# Side-chain replacements in an antibody against a BamD-like protein

The target is an outer membrane lipoprotein BamD-like domain-containing protein from Aquificota. Its site is a largely helical surface with adjoining loops, and the binder is an antibody Fv with chains VH and VL. All structures and binding outcomes here are computed, not measured.

Target sequence: MVNRRFLWGAIVFLLLGCTYGGGSMKVNVFNPAAPLYDEGTDAYNSGDYSRAITAFSDIVSYYPNNGLADEATFMLAQSHEKTGDYLDALRYYKLFVSRYPNHKWAPLANKKIQALSKKIEEGQNGGSGSGQGK

Starting antibody: VH: QVQLQESGPGLVAPSQSLSITCTVSGFSLTRHAVNWVRQPPGKGLEWLGMIRVSGRTGYNSALKSRLSISKDNSKSQVFLKMNSLHTDDTARYYCARASNNFLDYWGQGTTLTVSS VL: DIVLTQSPASLSASVGETVTITCRASGNVDDQLAWYQQKQGKSPQLLVYYASILDDGVPSRFSGSGSGTQYSLKINSLQPDDFGSYYCQHSYGLPHTFGGGTKLEIK

Computed backbone of the complex, before any changes:
Amino acid sequence: MVNRRFLWGAIVFLLLGCTYGGGSMKVNVFNPAAPLYDEGTDAYNSGDYSRAITAFSDIVSYYPNNGLADEATFMLAQSHEKTGDYLDALRYYKLFVSRYPNHKWAPLANKKIQALSKKIEEGQNGGSGSGQGK
Amino acid sequence: QVQLQESGPGLVAPSQSLSITCTVSGFSLTRHAVNWVRQPPGKGLEWLGMIRVSGRTGYNSALKSRLSISKDNSKSQVFLKMNSLHTDDTARYYCARASNNFLDYWGQGTTLTVSS
Amino acid sequence: DIVLTQSPASLSASVGETVTITCRASGNVDDQLAWYQQKQGKSPQLLVYYASILDDGVPSRFSGSGSGTQYSLKINSLQPDDFGSYYCQHSYGLPHTFGGGTKLEIK
Repeated sequence: MVNRRFLWGAIVFLLLGCTYGGGSMKVNVFNPAAPLYDEGTDAYNSGDYSRAITAFSDIVSYYPNNGLADEATFMLAQSHEKTGDYLDALRYYKLFVSRYPNHKWAPLANKKIQALSKKIEEGQNGGSGSGQGK
Repeated sequence: QVQLQESGPGLVAPSQSLSITCTVSGFSLTRHAVNWVRQPPGKGLEWLGMIRVSGRTGYNSALKSRLSISKDNSKSQVFLKMNSLHTDDTARYYCARASNNFLDYWGQGTTLTVSS
Repeated sequence: DIVLTQSPASLSASVGETVTITCRASGNVDDQLAWYQQKQGKSPQLLVYYASILDDGVPSRFSGSGSGTQYSLKINSLQPDDFGSYYCQHSYGLPHTFGGGTKLEIK
């Protein structure tokens, strides 16, 4: 719930965390990137990849050392891939492998890097059809 | 190592409430959502709901009015509550960790019998 | 709610055979589909995610394919350890629903 009482709402958010409908929640540890992560995954899982890109990009930009940043970087790459932004997808898959080389998804990200590089190269040589230019 | 373990009452009378606790280790509830899934004897899997890293929840549409999922991040525990039990709620109840909404680690499950 | 229809509901096969299990969604799930294996008396285990990507440690004789509303799990060169039940699940929006399952029996 959002309203014009930003100061009061911010105090309630900080002191109580987010109390969510449909269930009782004990709020003991707050992760400041968690609302963005949930927004991004909700958007991705409903096919709203533009909204997912915004949310995950905010995590990567504003919370780069947060424990959610590794998965957010991967999801950002996937979201760009879904919109046909293959250069951006490639960029973030490469960033993922560079920053998180021991993550269990690093082999998958490397597969994506190889496939996207070939797709981009074929589109450039054919003069058509690849995702977004960058 | 990632582990999840369910603990529940085993046997409950109809119309009562169920409480099951999922205790997790090897990962943080601030990094992974947890899902609840049940399986009646001899039947298939039924998704019950999830709790996200932020603590927001989502529920099975048919069961939503009876379900409540909560967690305690500092204790590494997720809680399932179900009210107004029927004998049809007899099942094995699982908690499972999500990675990108795919359930990559499951608990052993705990059996609930609802019997008059 | 998206309904997943698995077929067949049960299947008998011999070691060494190739089998295919299908999962049809009542609406587009955009590759947000997973396959789980459940051996008798055990918890489910993730086999395939994003329709076609094998989870770590899953033998390459398993493969997932499909898109949109039509998905398949193929098991080449069936082994004794592969007998059990198989479930598809989507995660495209809420609720996340499972298919009805396919019981794979040795024959």

Numbering runs sequentially along each chain. Antibody residues are labelled VH or VL, and unlabelled residues belong to the target. Each mutant is built on the running best and compared with it.

## VH R31E

Under VH R31E, the interface is predicted to become stronger. In CDR-H1, the arginine forms a salt bridge with D70 and a hydrogen bond to the backbone of G67. Glutamate gives up both and simply rests against G67, while VL Y92 gains contact with N45. These contacts do not readily explain the gain, but the salt bridge is evidently dispensable. This mutant becomes the running best.

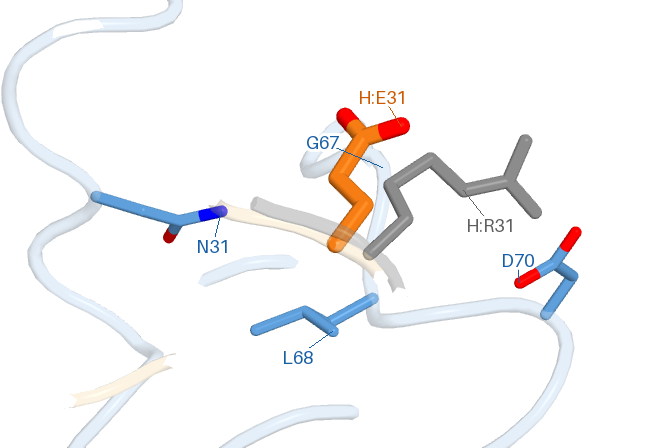
VH R31E near G67 and D70, with the old side chain gray, the new one orange and target residues blue. Dashes in these pictures mark polar contacts in a single prediction; the description keeps to bonds found in a majority of the models.

## VH N100L

VH N100L is likely to benefit binding, and it is carried forward. The asparagine in CDR-H3 lies against M75. Leucine keeps that contact and also reaches E71, F74 and W105, while VL Q32 gains a hydrogen bond to the backbone of Y44. A nonpolar side chain plausibly suits these methionine and aromatic surfaces better than an amide, which is costly to remove from water.

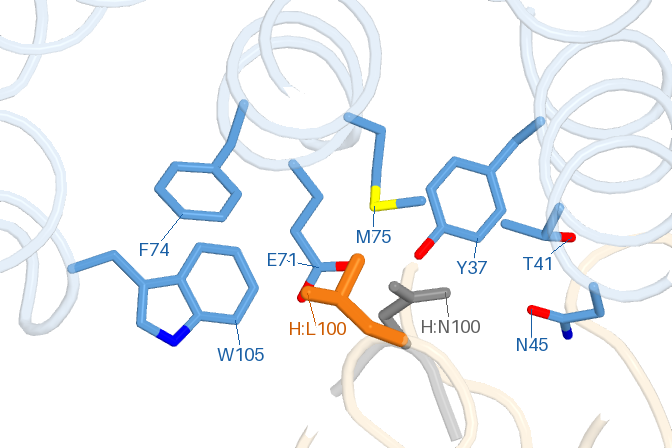
VH N100L with E71, F74, M75 and W105.

## VL D56G

In predicted binding, the VL D56G mutant is essentially unchanged. This CDR-L2 aspartate only grazes K104, and glycine makes no lasting contact, so there seems little to lose. The running best stands.

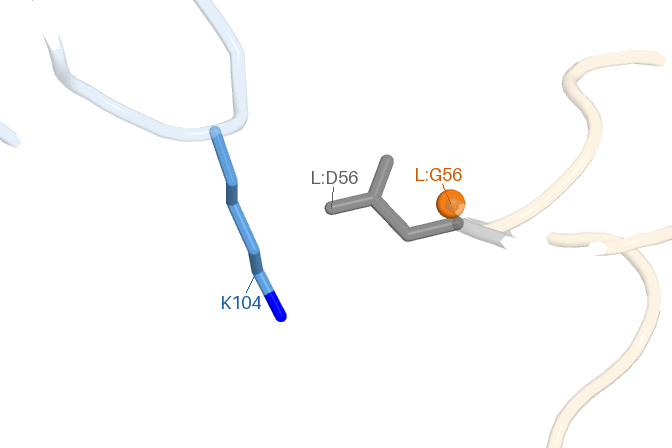
VL D56G beside K104.

## VL Y92Q

VL Y92Q brings a probable impairment and is set aside. The CDR-L3 tyrosine covers N45, S46 and G47 and hydrogen-bonds to the S46 backbone. Glutamine offers only a hydrogen bond to the N45 backbone. Nearby, VL D30 loses its bond to Y49 and VL Q32 loses hold of Y44. New polar contacts elsewhere do not compensate, suggesting that the broad ring helps seat VL.

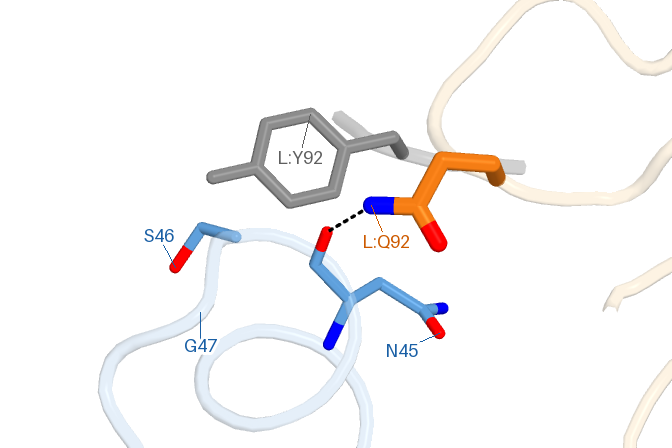
VL Y92Q with N45, S46 and G47.

## VH A33Y

The model flags VH A33Y as an affinity gain. Alanine at this CDR-H1 position has no steady contact with the target. Tyrosine reaches Y37, D38 and T41 and hydrogen-bonds to D38, while VH R56 gains a salt bridge with D42. The ring appears to fill unused space along the helix, with its hydroxyl suited to the acidic neighbour. The replacement joins the running best.

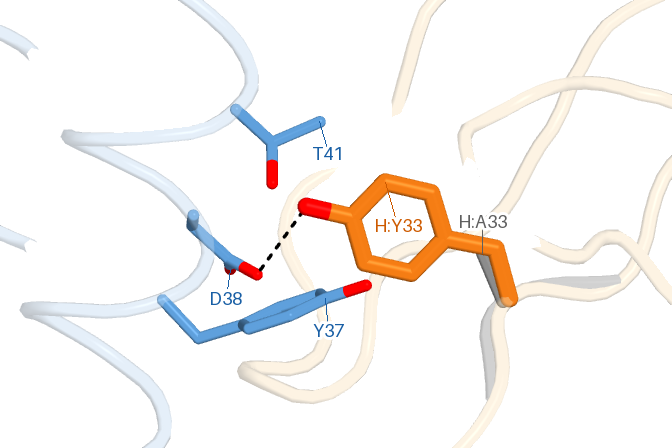
VH A33Y with Y37, D38 and T41.

## VL Y92N

With VL Y92N, the interface is expected to become much weaker, so tyrosine stays. Asparagine abandons the ring's contacts with S46 and G47 and scarcely reaches N45. Among other shifts, VL G93 loses its backbone hydrogen bond to N45 and VL Q32 leaves Y44. Being shorter than glutamine, asparagine may replace even less of the ring's surface.

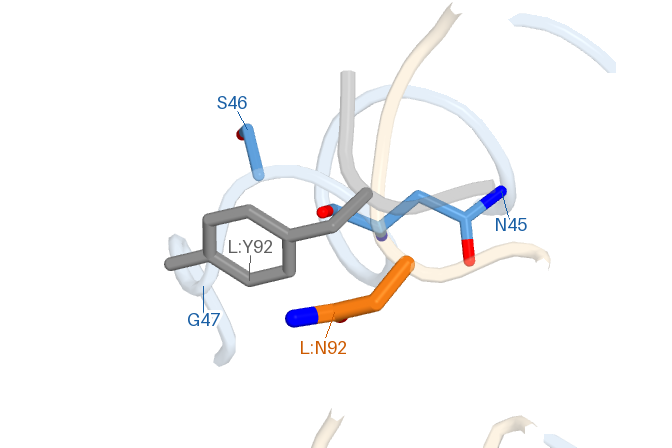
VL Y92N with N45, S46 and G47.

## VH N101S

VH N101S is likely neutral for binding and is not kept. The CDR-H3 asparagine lightly brushes T41 and N45. Serine forms a hydrogen bond to N45, as does VL Q32. Such bonds may only replace those otherwise made with water, leaving little net benefit.

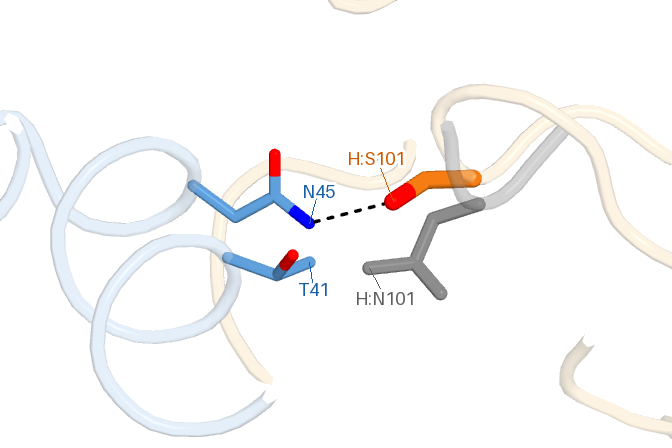
VH N101S near T41 and N45.

## VL D31N

Binding of the VL D31N mutant is predicted to be impaired. The CDR-L1 aspartate forms a salt bridge with K82, whereas asparagine holds no stable contact, although VL Q32 gains a bond to N45. Because the two side chains are similar in size, the missing charge is the likely cause. Aspartate is retained.

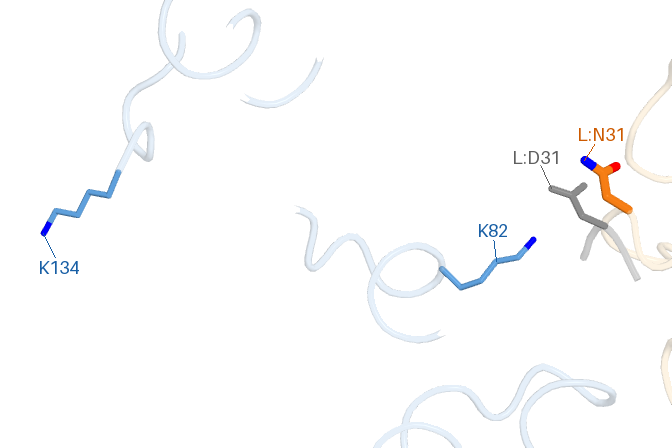
VL D31N with K82 and K134.

## VH L100P

VH L100P is a probable wash for binding, and leucine remains. In the running best, leucine lies against M75 and W105, while proline contacts Y37 and T41 instead. VH N101 also gains a hydrogen bond to N45, and VL D30 a backbone bond to K82. Nonpolar contact with either face of the site may serve about equally well.

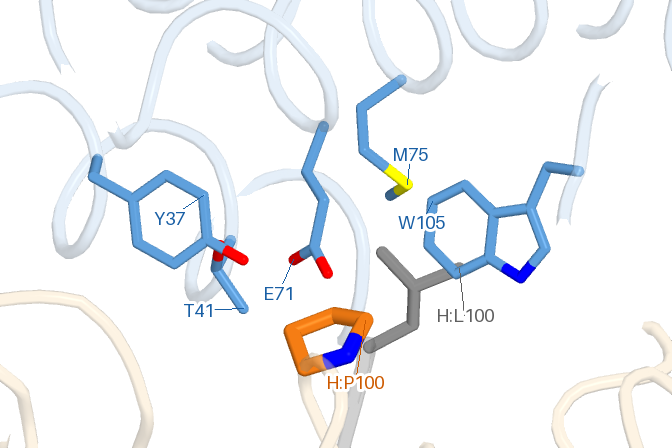
VH L100P among Y37, T41, M75 and W105.

## VL D55N

For VL D55N, the prediction flags no real change in affinity. The CDR-L2 aspartate's salt bridge with K104 dwindles to a glancing contact, and VH R97 now sits near that like-charged lysine. K104 also has VH D104 as a partner, which may make this bridge expendable. The running best is unchanged.

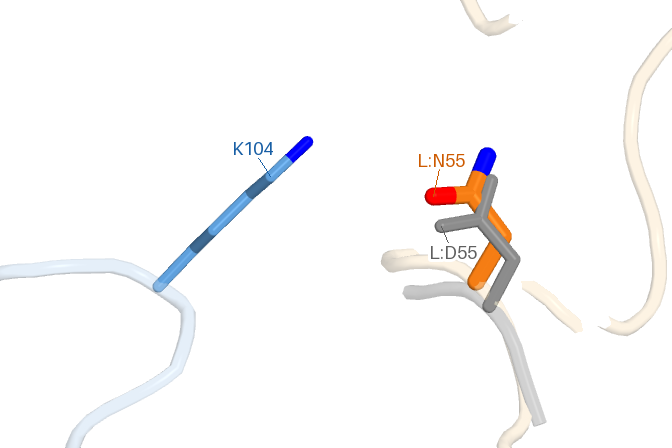
VL D55N beside K104.

## VH H32K

Under VH H32K, the modelled interface becomes neither stronger nor weaker. Histidine in CDR-H1 just skims E71, and lysine forms a salt bridge with it. The attraction may be offset by the cost of desolvating and ordering a flexible, charged side chain. Histidine stays.

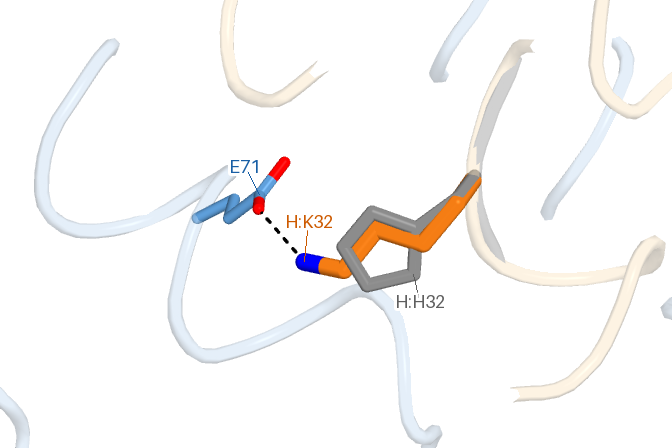
VH H32K beside E71.

## VH Y33L

VH Y33L is likely to be strongly detrimental to binding and is discarded. Leucine keeps only a faint contact with Y37, losing tyrosine's contacts with D38 and T41, hydrogen bond included. Hydrophobic bulk alone seems insufficient, though this mutant cannot separate the ring's contribution from the hydroxyl's.

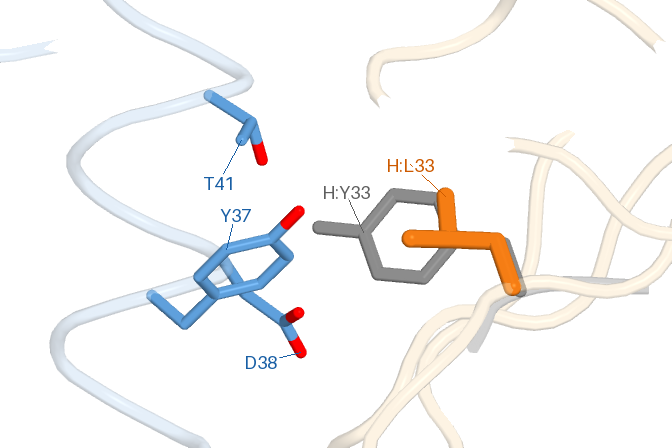
VH Y33L with Y37, D38 and T41.

## VL D31R

In computed binding, the VL D31R mutant is severely impaired, and it is dropped. The salt bridge with K82 disappears, and arginine finds no steady partner. Reversing the charge costs more than neutralizing it, consistent with a position that favors an acid near the lysine.

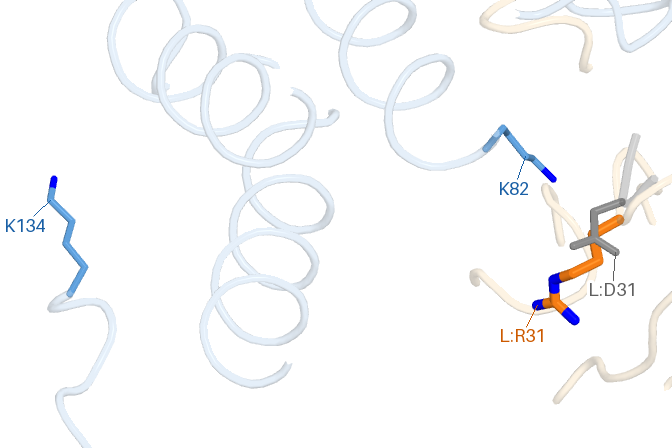
VL D31R with K82 and K134.

## VL D30Y

VL D30Y brings a probable large impairment, so aspartate is kept. This CDR-L1 residue hydrogen-bonds to Y49 and forms a salt bridge with K82. Tyrosine has only a backbone hydrogen bond to K82, and VL Y92 loses contact with G47. New contacts with W105 and N45 elsewhere fail to compensate. Both lost charge and added bulk could contribute.

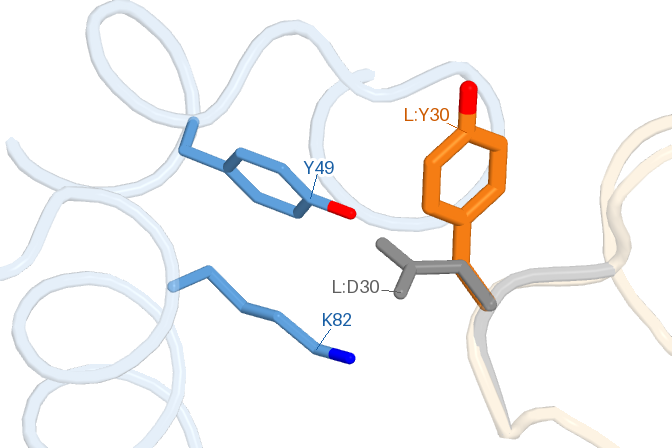
VL D30Y near Y49 and K82, with the old binder laid onto the new pose.

## VH S99D

VH S99D is flagged as a predicted affinity loss and is not adopted. The CDR-H3 serine sits lightly against E71 and W105. Aspartate gains a salt bridge with K104 and firmer contact with W105, but brings negative charge close to E71. That repulsion, perhaps with a desolvation cost, appears to outweigh the new contacts.

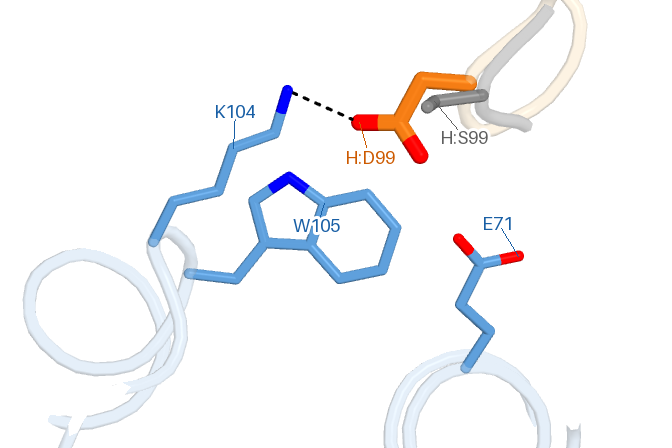
VH S99D with E71, K104 and W105.

## The resulting design

The overall best carries VH R31E, VH A33Y and VH N100L. It is predicted to bind far better than the starting antibody, with a confidently modelled interface.

Final sequence: VH: QVQLQESGPGLVAPSQSLSITCTVSGFSLTEHYVNWVRQPPGKGLEWLGMIRVSGRTGYNSALKSRLSISKDNSKSQVFLKMNSLHTDDTARYYCARASLNFLDYWGQGTTLTVSS VL: DIVLTQSPASLSASVGETVTITCRASGNVDDQLAWYQQKQGKSPQLLVYYASILDDGVPSRFSGSGSGTQYSLKINSLQPDDFGSYYCQHSYGLPHTFGGGTKLEIK

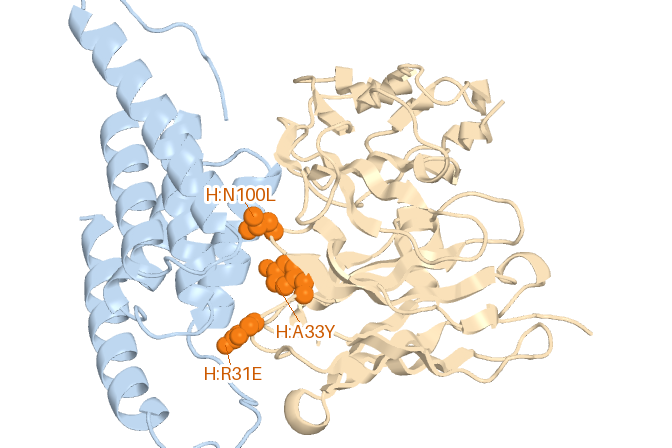
The whole final complex, with the target pale blue, the binder pale orange and side chains that differ from the start as orange spheres.

## What the target wants

The predictions favor tyrosine at VH 33, against Y37, D38 and T41, and at VL 92, across N45 to G47. They favor aspartates at VL 30 and VL 31 facing K82, and a nonpolar residue at VH 100, where leucine and proline perform similarly. Glutamate is preferred to arginine at VH 31, for unclear reasons. The model also places VH R52, VH S54 and VH R56 against D38 and D42, and VL Y50 against Y44 and Q78, but these positions are untested.

The predictions argue against trading the VH 33 or VL 92 tyrosine for the smaller side chains tried, removing either acid near K82, or placing an acid at VH 99 beside E71. The replacements tried at VH 32, VH 101, VL 55 and VL 56 matter little, so a salt bridge or hydrogen bond alone is a poor guide to predicted affinity.